# Tuning a minibinder against a phosphotransferase EIIA protein

Target, EIIA 1 of the phosphoenolpyruvate-dependent sugar phosphotransferase system of Pseudidiomarina planktonica: MPDHDICIAAPAHGRKQPLVHHPDSVVQQQVLGSGLSLQVHGNELVAPASGLLKYVSPAGHYWHFLLPHASPASCGSKKFENCVLLFADPAFSTHLPGITKQPKLGQKIRAGTLLARLHLPVLQANLGHTALAIVFPDRSANEIDWQPGSARCNEQPFIKISLSAQQ

Starting binder, 66 residues: MSIEKMSPSQLAKIIKKLFVFNPEIAYFIAKILVYAKEHGDEKALKEVKKLLKKYYFEVIIELEEE

In silico complex, binder last:
């Protein structure tokens, strides 16, 4: 039983792709961290794990979660893992149509909580894509495990983060 | 190591640390870095380094020091 791993659920229904296939060049070049791209086919965005919602952009295109580590004595890792879901630049305008945030989200979020509804044709028209980046700023690519293929919304397993032995 | 000597990949590591604390500024700097790499734009690369020096305190404390 790997007691240092973090497992997250699929935040949306879609097809998994490497980040290098993401249309945003900042995401594509992994400047913000490792993870994967999800080509979204469904109309719901849900919390990928239980944790704290640290920040959400006004338009709902950028979501920053703090996911607690399972062990307080984890090997040099912080008590929380940073996890970011993003469609676009976090500074993007509140006028990005295609995402309708749920109104009463608290700071504590449970896995599978509905975050937003997605209007994919509108999102496609305004962004030129419907790819969601799932990014872990503190992780290298070899610490991110995922299997190719499609994922249903809230499906597990989706991504597993394995802590490296060094600390 | 001084920011002036850093490669684009080393600068990206600093941007990832800043991203945790200030995602809007980090993403802005990241866009300039990507532009500089794609166009070989030395002025844009210098701008990245200037911006990262401005946020030095937030970033350097979180990175290893020599």
């Amino acid at each position: 039983m790997p007691d240092h791993d973090i497992c997250i659920a699929a935040p949306a229904h879609g097809r998994k792709q490497p980040l290098v296939h993401h249309p945003d060049s900042v995401v594509q070049q992994q400047v913000l961290g490792s993870g994967l791209s999800l080509q979204v086919h469904g109309n719901e965005l849900v919390a990928p794990a239980s944790g704290l919602l640290k920040y959400v952009s006004p338009a709902g295109h950028y979501w920053h979660f703090l996911l607690p580590h399972a062990s307080p004595a984890s090997c040099g890792s912080k008590k929380f893992e940073n996890c970011v879901l993003l469609f676009a630049d976090p500074a993007f305008s509140t006028h990005l149509p295609g995402i309708t945030k749920q109104p009463k989200l608290g700071q504590k979020i449970r896995a599978g909580t509905l975050l937003a509804r997605l209007h994919l044709p509108v999102l496609q028209a305004n962004l030129g894509h419907t790819a969601l980046a799932i990014v872990f700023p503190d992780r290298s690519a070899n610490e991110i495990d995922w299997q190719p293929g499609s994922a249903r919304c809230n499906e597990q397993p989706f991504i597993k983060i394995s802590l490296s032995a060094q600390q | 190591m001084s920011i002036e000597k850093m490669s684009p990949s080393q600068l990206a590591k600093i941007i990832k640390k800043l991203f945790v604390f200030n995602p809007e500024i980090a993403y802005f700097i990241a866009k300039i870095l990507v532009y500089a790499k794609e166009h070989g734009d030395e002025k844009a690369l210098k701008e990245v380094k200037k911006l990262l020096k401005k946020y030095y305190f937030e970033v350097i404390i979180e990175l290893e020091e020599e």

Two binder helices meet the site. The first lies against target loop residues V31, L32, G33 and P137 and strand residues including Y62 and V84. The second runs from the target's P90 and A91 to its helical V26 and Q29, passing the acidic D24 and D89.

All structures and outcomes here come from computation, and none from experiment. Each mutant carries one change to the binder and is compared with the parent, the best design up to that point.

## 1. A30→E

Binder A30 sits in the second helix against target V26 and V31. What happens with glutamate here?

Result: The change is predicted to be severely damaging. The mutant cannot be placed reliably on the target, so its contacts are unknown. A long, charged side chain probably has neither room nor a partner between the valines.

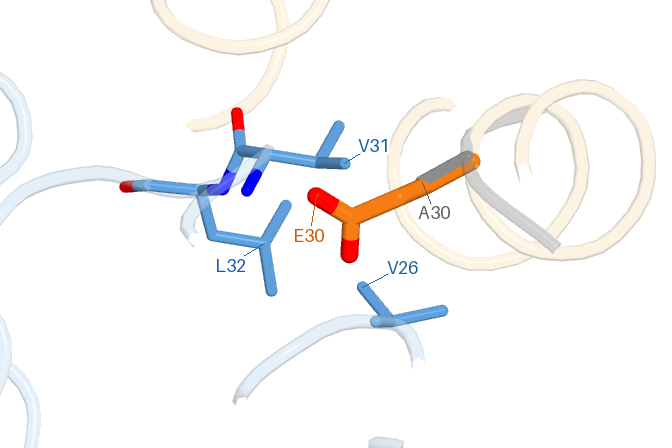
A30→E, laid onto the parent's pose near target V26, V31 and L32, with the old side chain gray, the new one orange and target residues blue. Only one of the repeated predictions is pictured each time, with dashes for its possible hydrogen bonds; some don't hold up in repeat predictions, and the text doesn't count them.

## 2. F19→W

In the first helix, binder F19 nestles among target L32, Y62, V84 and P137. How does a larger ring fare?

Result: Tryptophan is predicted to be tolerated, with no clear gain, and F19 stays. The new ring keeps those neighbours, reaches target V135 and hydrogen-bonds to Y62. Other first-helix contacts with target V31, G33 and P137 disappear, perhaps cancelling the benefit.

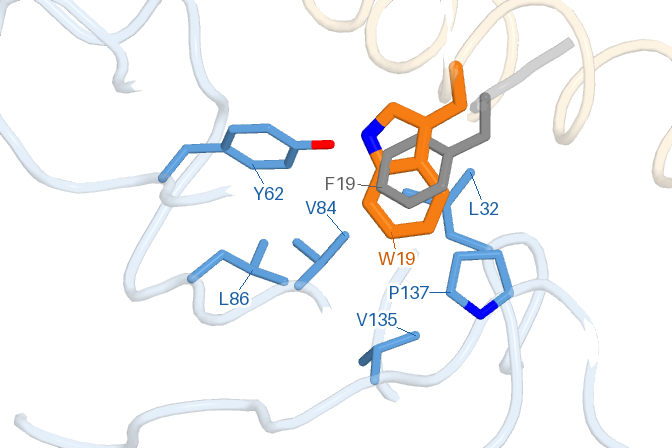
F19→W among target L32, Y62, V84, L86, V135 and P137.

## 3. V20→L

Binder V20 touches target N82 and P137 and makes a backbone hydrogen bond with K54. What does leucine's extra carbon do?

Result: This mutant is predicted to be advantageous and becomes the parent. L20 keeps target K54 and N82 but leaves P137. Binder P23 and E24 now engage target Y55, and binder Y27 reaches target L86, although the first helix loses touch with V31 and G33. The gain may come from reseating the binder more than from leucine's own contacts.

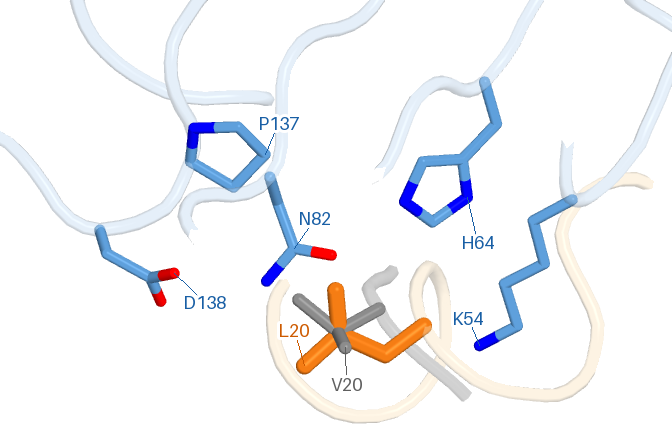
V20→L beside target K54, H64, N82, P137 and D138.

## 4. K16→R

Binder K16, in the first helix, now lies against target L32 and P137. Does it matter which basic residue sits here?

Result: Arginine is predicted to be advantageous and is carried forward. It hydrogen-bonds to the backbone of target Q30 and V31 and adds contact with V31 and G33. Its guanidinium group can donate hydrogen bonds in several directions, which likely suits the loop's carbonyls.

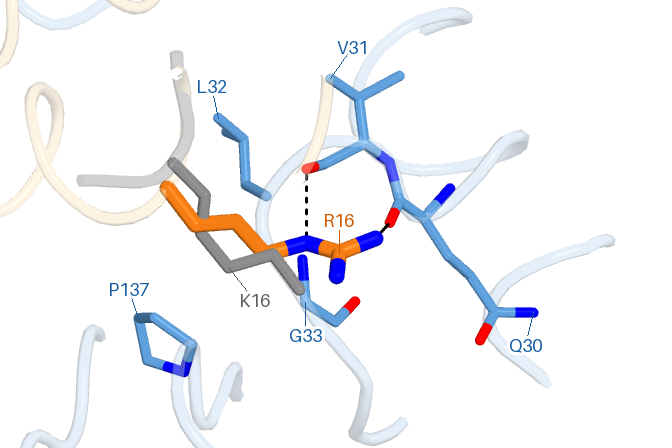
K16→R with target Q30, V31, L32, G33 and P137.

## 5. A30→D

Binder A30 still faces target V26 and V31. How does aspartate, the shorter acid, behave?

Result: The prediction is again heavily damaging, and no trustworthy bound arrangement emerges. Both acids would put a carboxylate against nonpolar surface, a plausible common cause. Both are also larger than alanine, so size and charge cannot be separated.

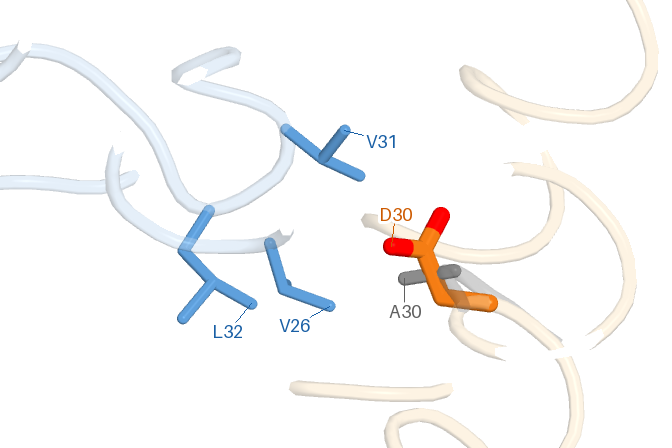
A30→D near target V26, V31 and L32.

## 6. V34→E

One turn further along, binder V34 meets target S25, V26 and Q29. Is glutamate suited to this partly polar patch?

Result: It is predicted to be strongly damaging. E34 remains beside target S25 and Q29 but leaves V26, and binder E38 loses its hydrogen bond to target Q29. The nonpolar contact between the valines appears to matter.

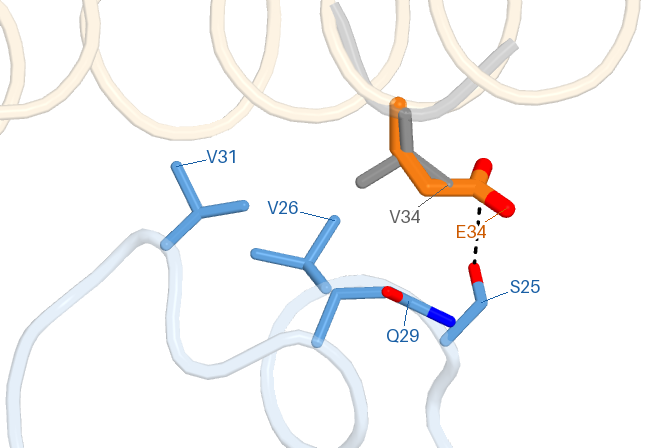
V34→E with target S25, V26, Q29 and V31.

## 7. V34→Y

What if binder V34, against the same target S25, V26 and Q29, becomes an uncharged aromatic residue?

Result: Tyrosine is also predicted to be very damaging. Target V26 and the bond from binder E38 to target Q29 are lost again, along with some first-helix contacts. Charge alone cannot explain both mutants, and the spot probably needs something compact.

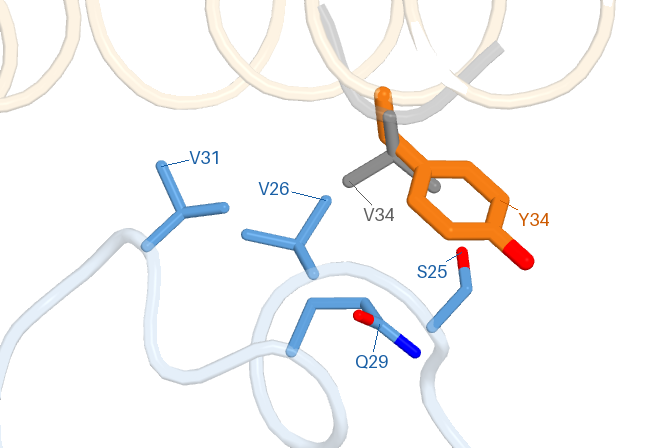
V34→Y with target S25, V26, Q29 and V31.

## 8. E38→N

Binder E38, at the edge of the interface in the second helix, hydrogen-bonds to target Q29. What follows from a shorter, neutral side chain?

Result: The change is predicted to be advantageous, and N38 joins the parent. The bond to target Q29 persists. Binder F19 gains target L86 and binder E24 bonds to target Y55, while binder L20 gives up its backbone bond with target K54. Holding Q29 at shorter range may let the binder settle more favorably.

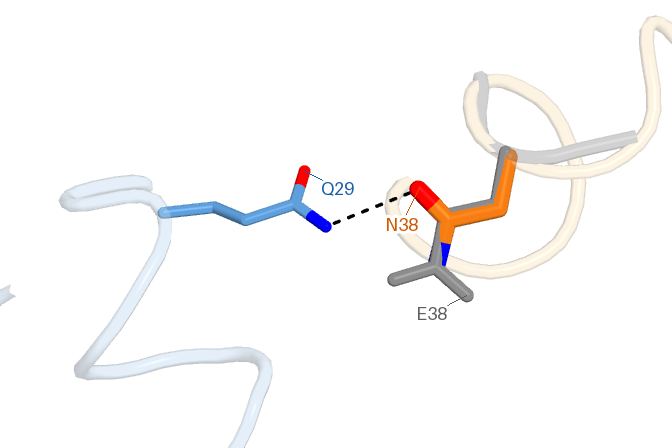
E38→N beside target Q29.

## 9. K31→Q

Binder K31, midway along the second helix, touches target V26 and forms a salt bridge with D89. How much does its charge count?

Result: Glutamine is predicted to be tolerated, making little difference, so the parent keeps K31. The mutant retains target V26 without the salt bridge. That ion pair seems to add little, as is common where water competes for the charges.

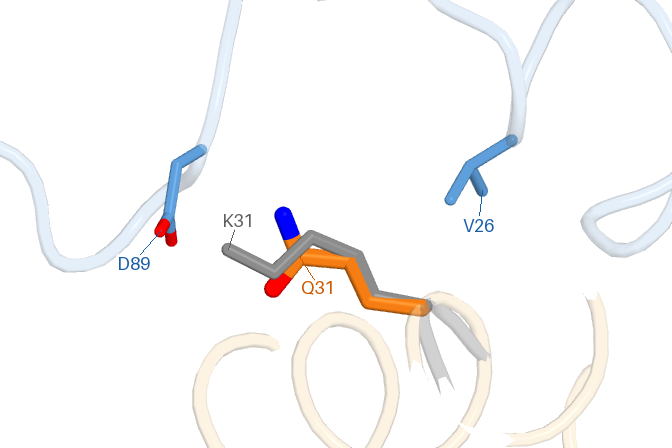
K31→Q with target V26 and D89.

## 10. P23→V

Early in the second helix, binder P23 rests against target Y55, Y62 and P90. Can another small nonpolar residue stand in?

Result: Valine is predicted to be highly damaging. It keeps target Y62 and P90 but loses Y55, as does binder E24. Binder F19 also loses target L86 and its backbone bond with Y62. Proline's ring probably both fits against the tyrosines and shapes the start of the helix.

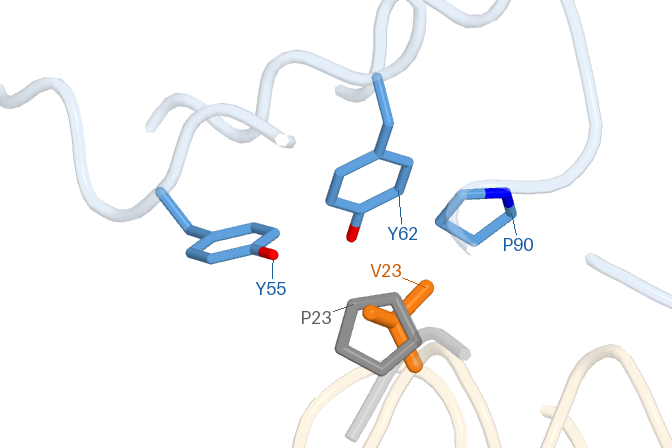
P23→V among target Y55, Y62 and P90.

## 11. N38→Q

Binder N38 hydrogen-bonds to target Q29. What happens when its amide extends one carbon further?

Result: The longer amide is predicted to be damaging. Q38 only grazes target S25 and Q29, with no hydrogen bond. Placement of the polar group seems important, though length is not the whole story, since the equally long glutamate did make the bond.

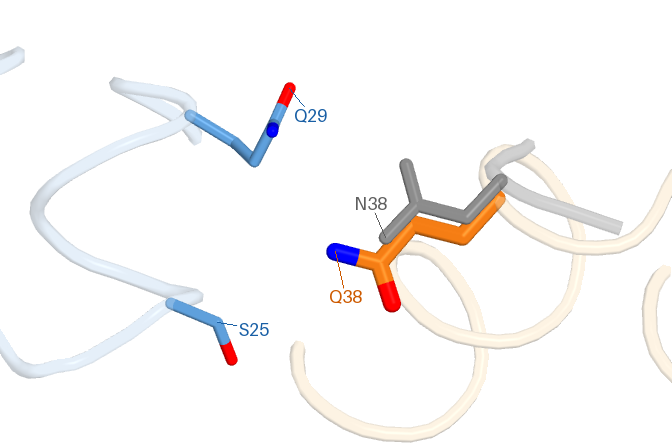
N38→Q near target S25 and Q29.

## 12. E24→R

In the second helix, binder E24 hydrogen-bonds to target Y55 and touches P90 and A91. What does reversing its charge do?

Result: The reversal is predicted to be damaging. R24 stays against target P90 and A91 but makes no bond with Y55, and binder F19 loses target L86. A carboxylate readily accepts a hydrogen bond from a tyrosine hydroxyl, a role arginine likely cannot fill.

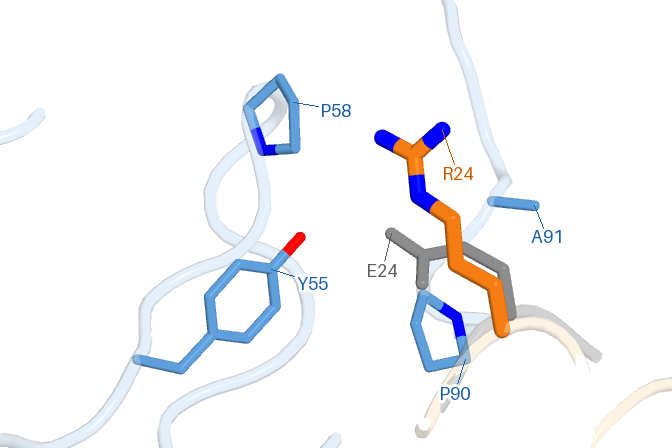
E24→R with target Y55, P58, P90 and A91.

## 13. F19→W

Binder F19 now contacts target L32, Y62, V84 and L86, with a backbone hydrogen bond to Y62. How does tryptophan fare in this parent?

Result: Here it is predicted to be severely damaging. W19 makes the same contacts as in mutant 2, reaching target V135 and P137 but not L86. Binder L20 loses target H64, and binder E24 loses target Y55. The intervening changes may have produced a fit that the larger ring disturbs, so tolerance in one parent need not carry over to another.

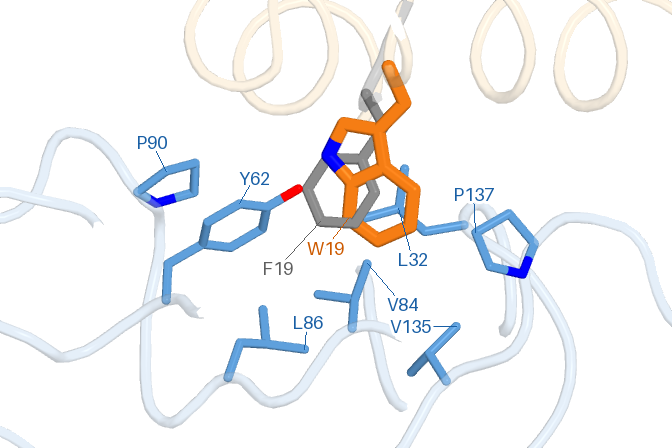
F19→W among target L32, Y62, V84, L86, P90, V135 and P137.

## 14. R16→I

Binder R16 bonds to the backbone of target Q30 and V31 and lies along V31, L32, G33 and P137. How does a purely hydrophobic residue do on this loop?

Result: A strongly damaging effect is predicted. I16 still touches target V31, L32 and P137, but cannot form the hydrogen bonds and misses G33. Together with the lysine comparison, this suggests that arginine's value lies in gripping the loop backbone.

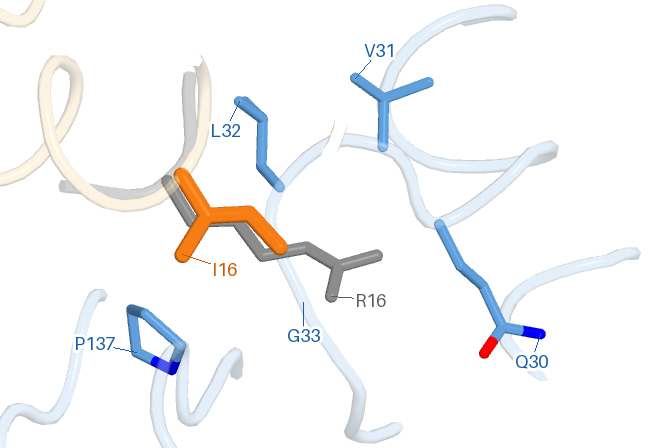
R16→I with target Q30, V31, L32, G33 and P137.

## 15. N38→L

Leucine resembles binder N38 in shape but is nonpolar. What does it do opposite target Q29, asparagine's hydrogen-bond partner?

Result: Leucine is predicted to be damaging. It hardly reaches target Q29, and the contacts with target L86 and Y55 that arrived with asparagine vanish. Shape without a hydrogen bond appears insufficient.

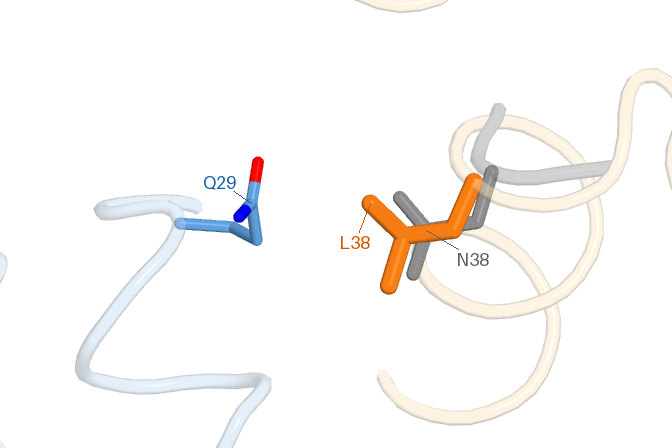
N38→L beside target Q29.

## 16. Y27→R

Binder Y27, in the second helix, hydrogen-bonds to target D24 and touches V26, L32, D89 and P90. What does arginine make of these neighbours?

Result: This mutant is predicted to be heavily damaging. R27 forms salt bridges with both target D24 and D89 but abandons V26, L32 and P90, and the binder loses its hold on target Y55. The ion pairs apparently cannot repay the loss of the ring's nonpolar contacts.

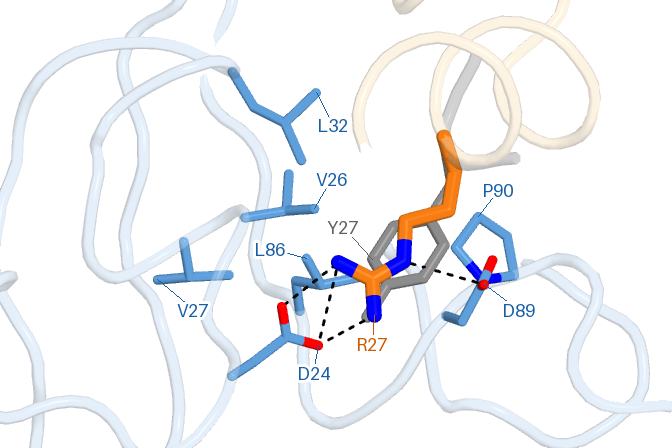
Y27→R with target D24, V26, V27, L32, L86, D89 and P90.

## 17. L20→Y

Binder L20 now sits against target H64, N82 and P137. What comes of enlarging it to tyrosine?

Result: The enlargement is predicted to be damaging. Y20 trades those neighbours for target K54 and L66 and restores the backbone bond with K54. Meanwhile binder F19 loses target V84, L86 and its backbone bond with Y62. The bulky ring probably shifts F19 out of its seat.

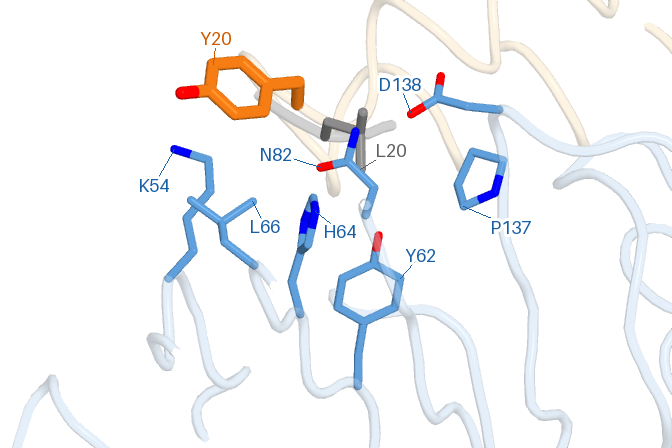
L20→Y with target K54, Y62, H64, L66, N82, P137 and D138.

## 18. I15→L

In the first helix, binder I15 touches target V31. Does moving the side chain's branch point matter?

Result: The swap is predicted to be tolerated, with essentially no change, and I15 stays. L15 contacts target L32 instead of V31, and binder A30 makes the same switch. Either aliphatic shape seems adequate beside this loop.

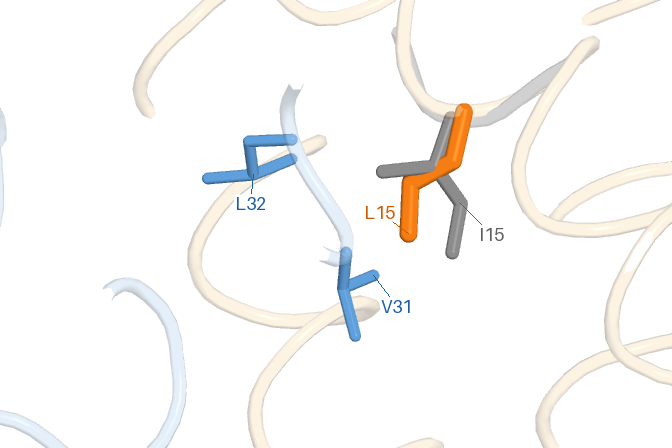
I15→L near target V31 and L32.

## The best design

Mutant 8 is the best overall. It carries K16→R/V20→L/E38→N and is predicted to bind far better than the starting binder, with a confidently modelled interface.

Final sequence: MSIEKMSPSQLAKIIRKLFLFNPEIAYFIAKILVYAKNHGDEKALKEVKKLLKKYYFEVIIELEEE

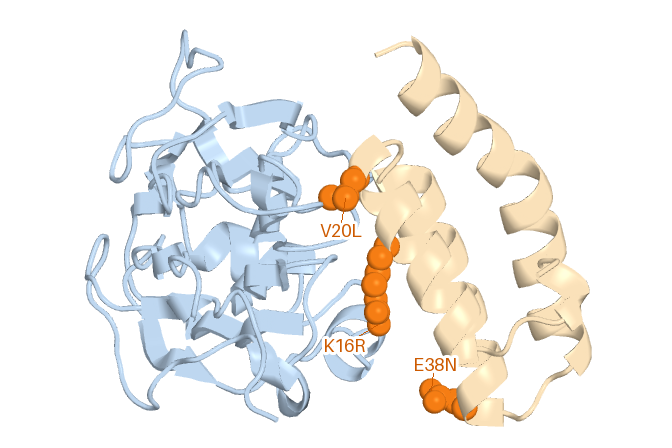
The whole final complex, with the target pale blue, the binder pale orange and the side chains that differ from the start as orange spheres.

## What this target wants

In the binder's first helix, the predictions favor arginine at 16 to bond with the backbone of target Q30 and V31, phenylalanine at 19 among target L32, Y62, V84 and L86, and a medium-sized leucine at 20.

In the second helix, they favor proline at 23 against target Y55 and Y62, glutamate at 24 to bond with Y55, and tyrosine at 27 to combine nonpolar contact with a bond to target D24. Small nonpolar residues suit the region around target V26, with alanine at binder position 30 and valine at 34. At 38, asparagine is the preferred partner for target Q29. Binder positions 15 and 31 accept the replacements tried.

The predictions argue against acids at binder positions 30 and 34, larger rings at 19, 20 and 34, replacing the proline at 23, and giving up the hydrogen bonds at 16, 24 and 38. They also discourage trading the ring at 27 for salt bridges.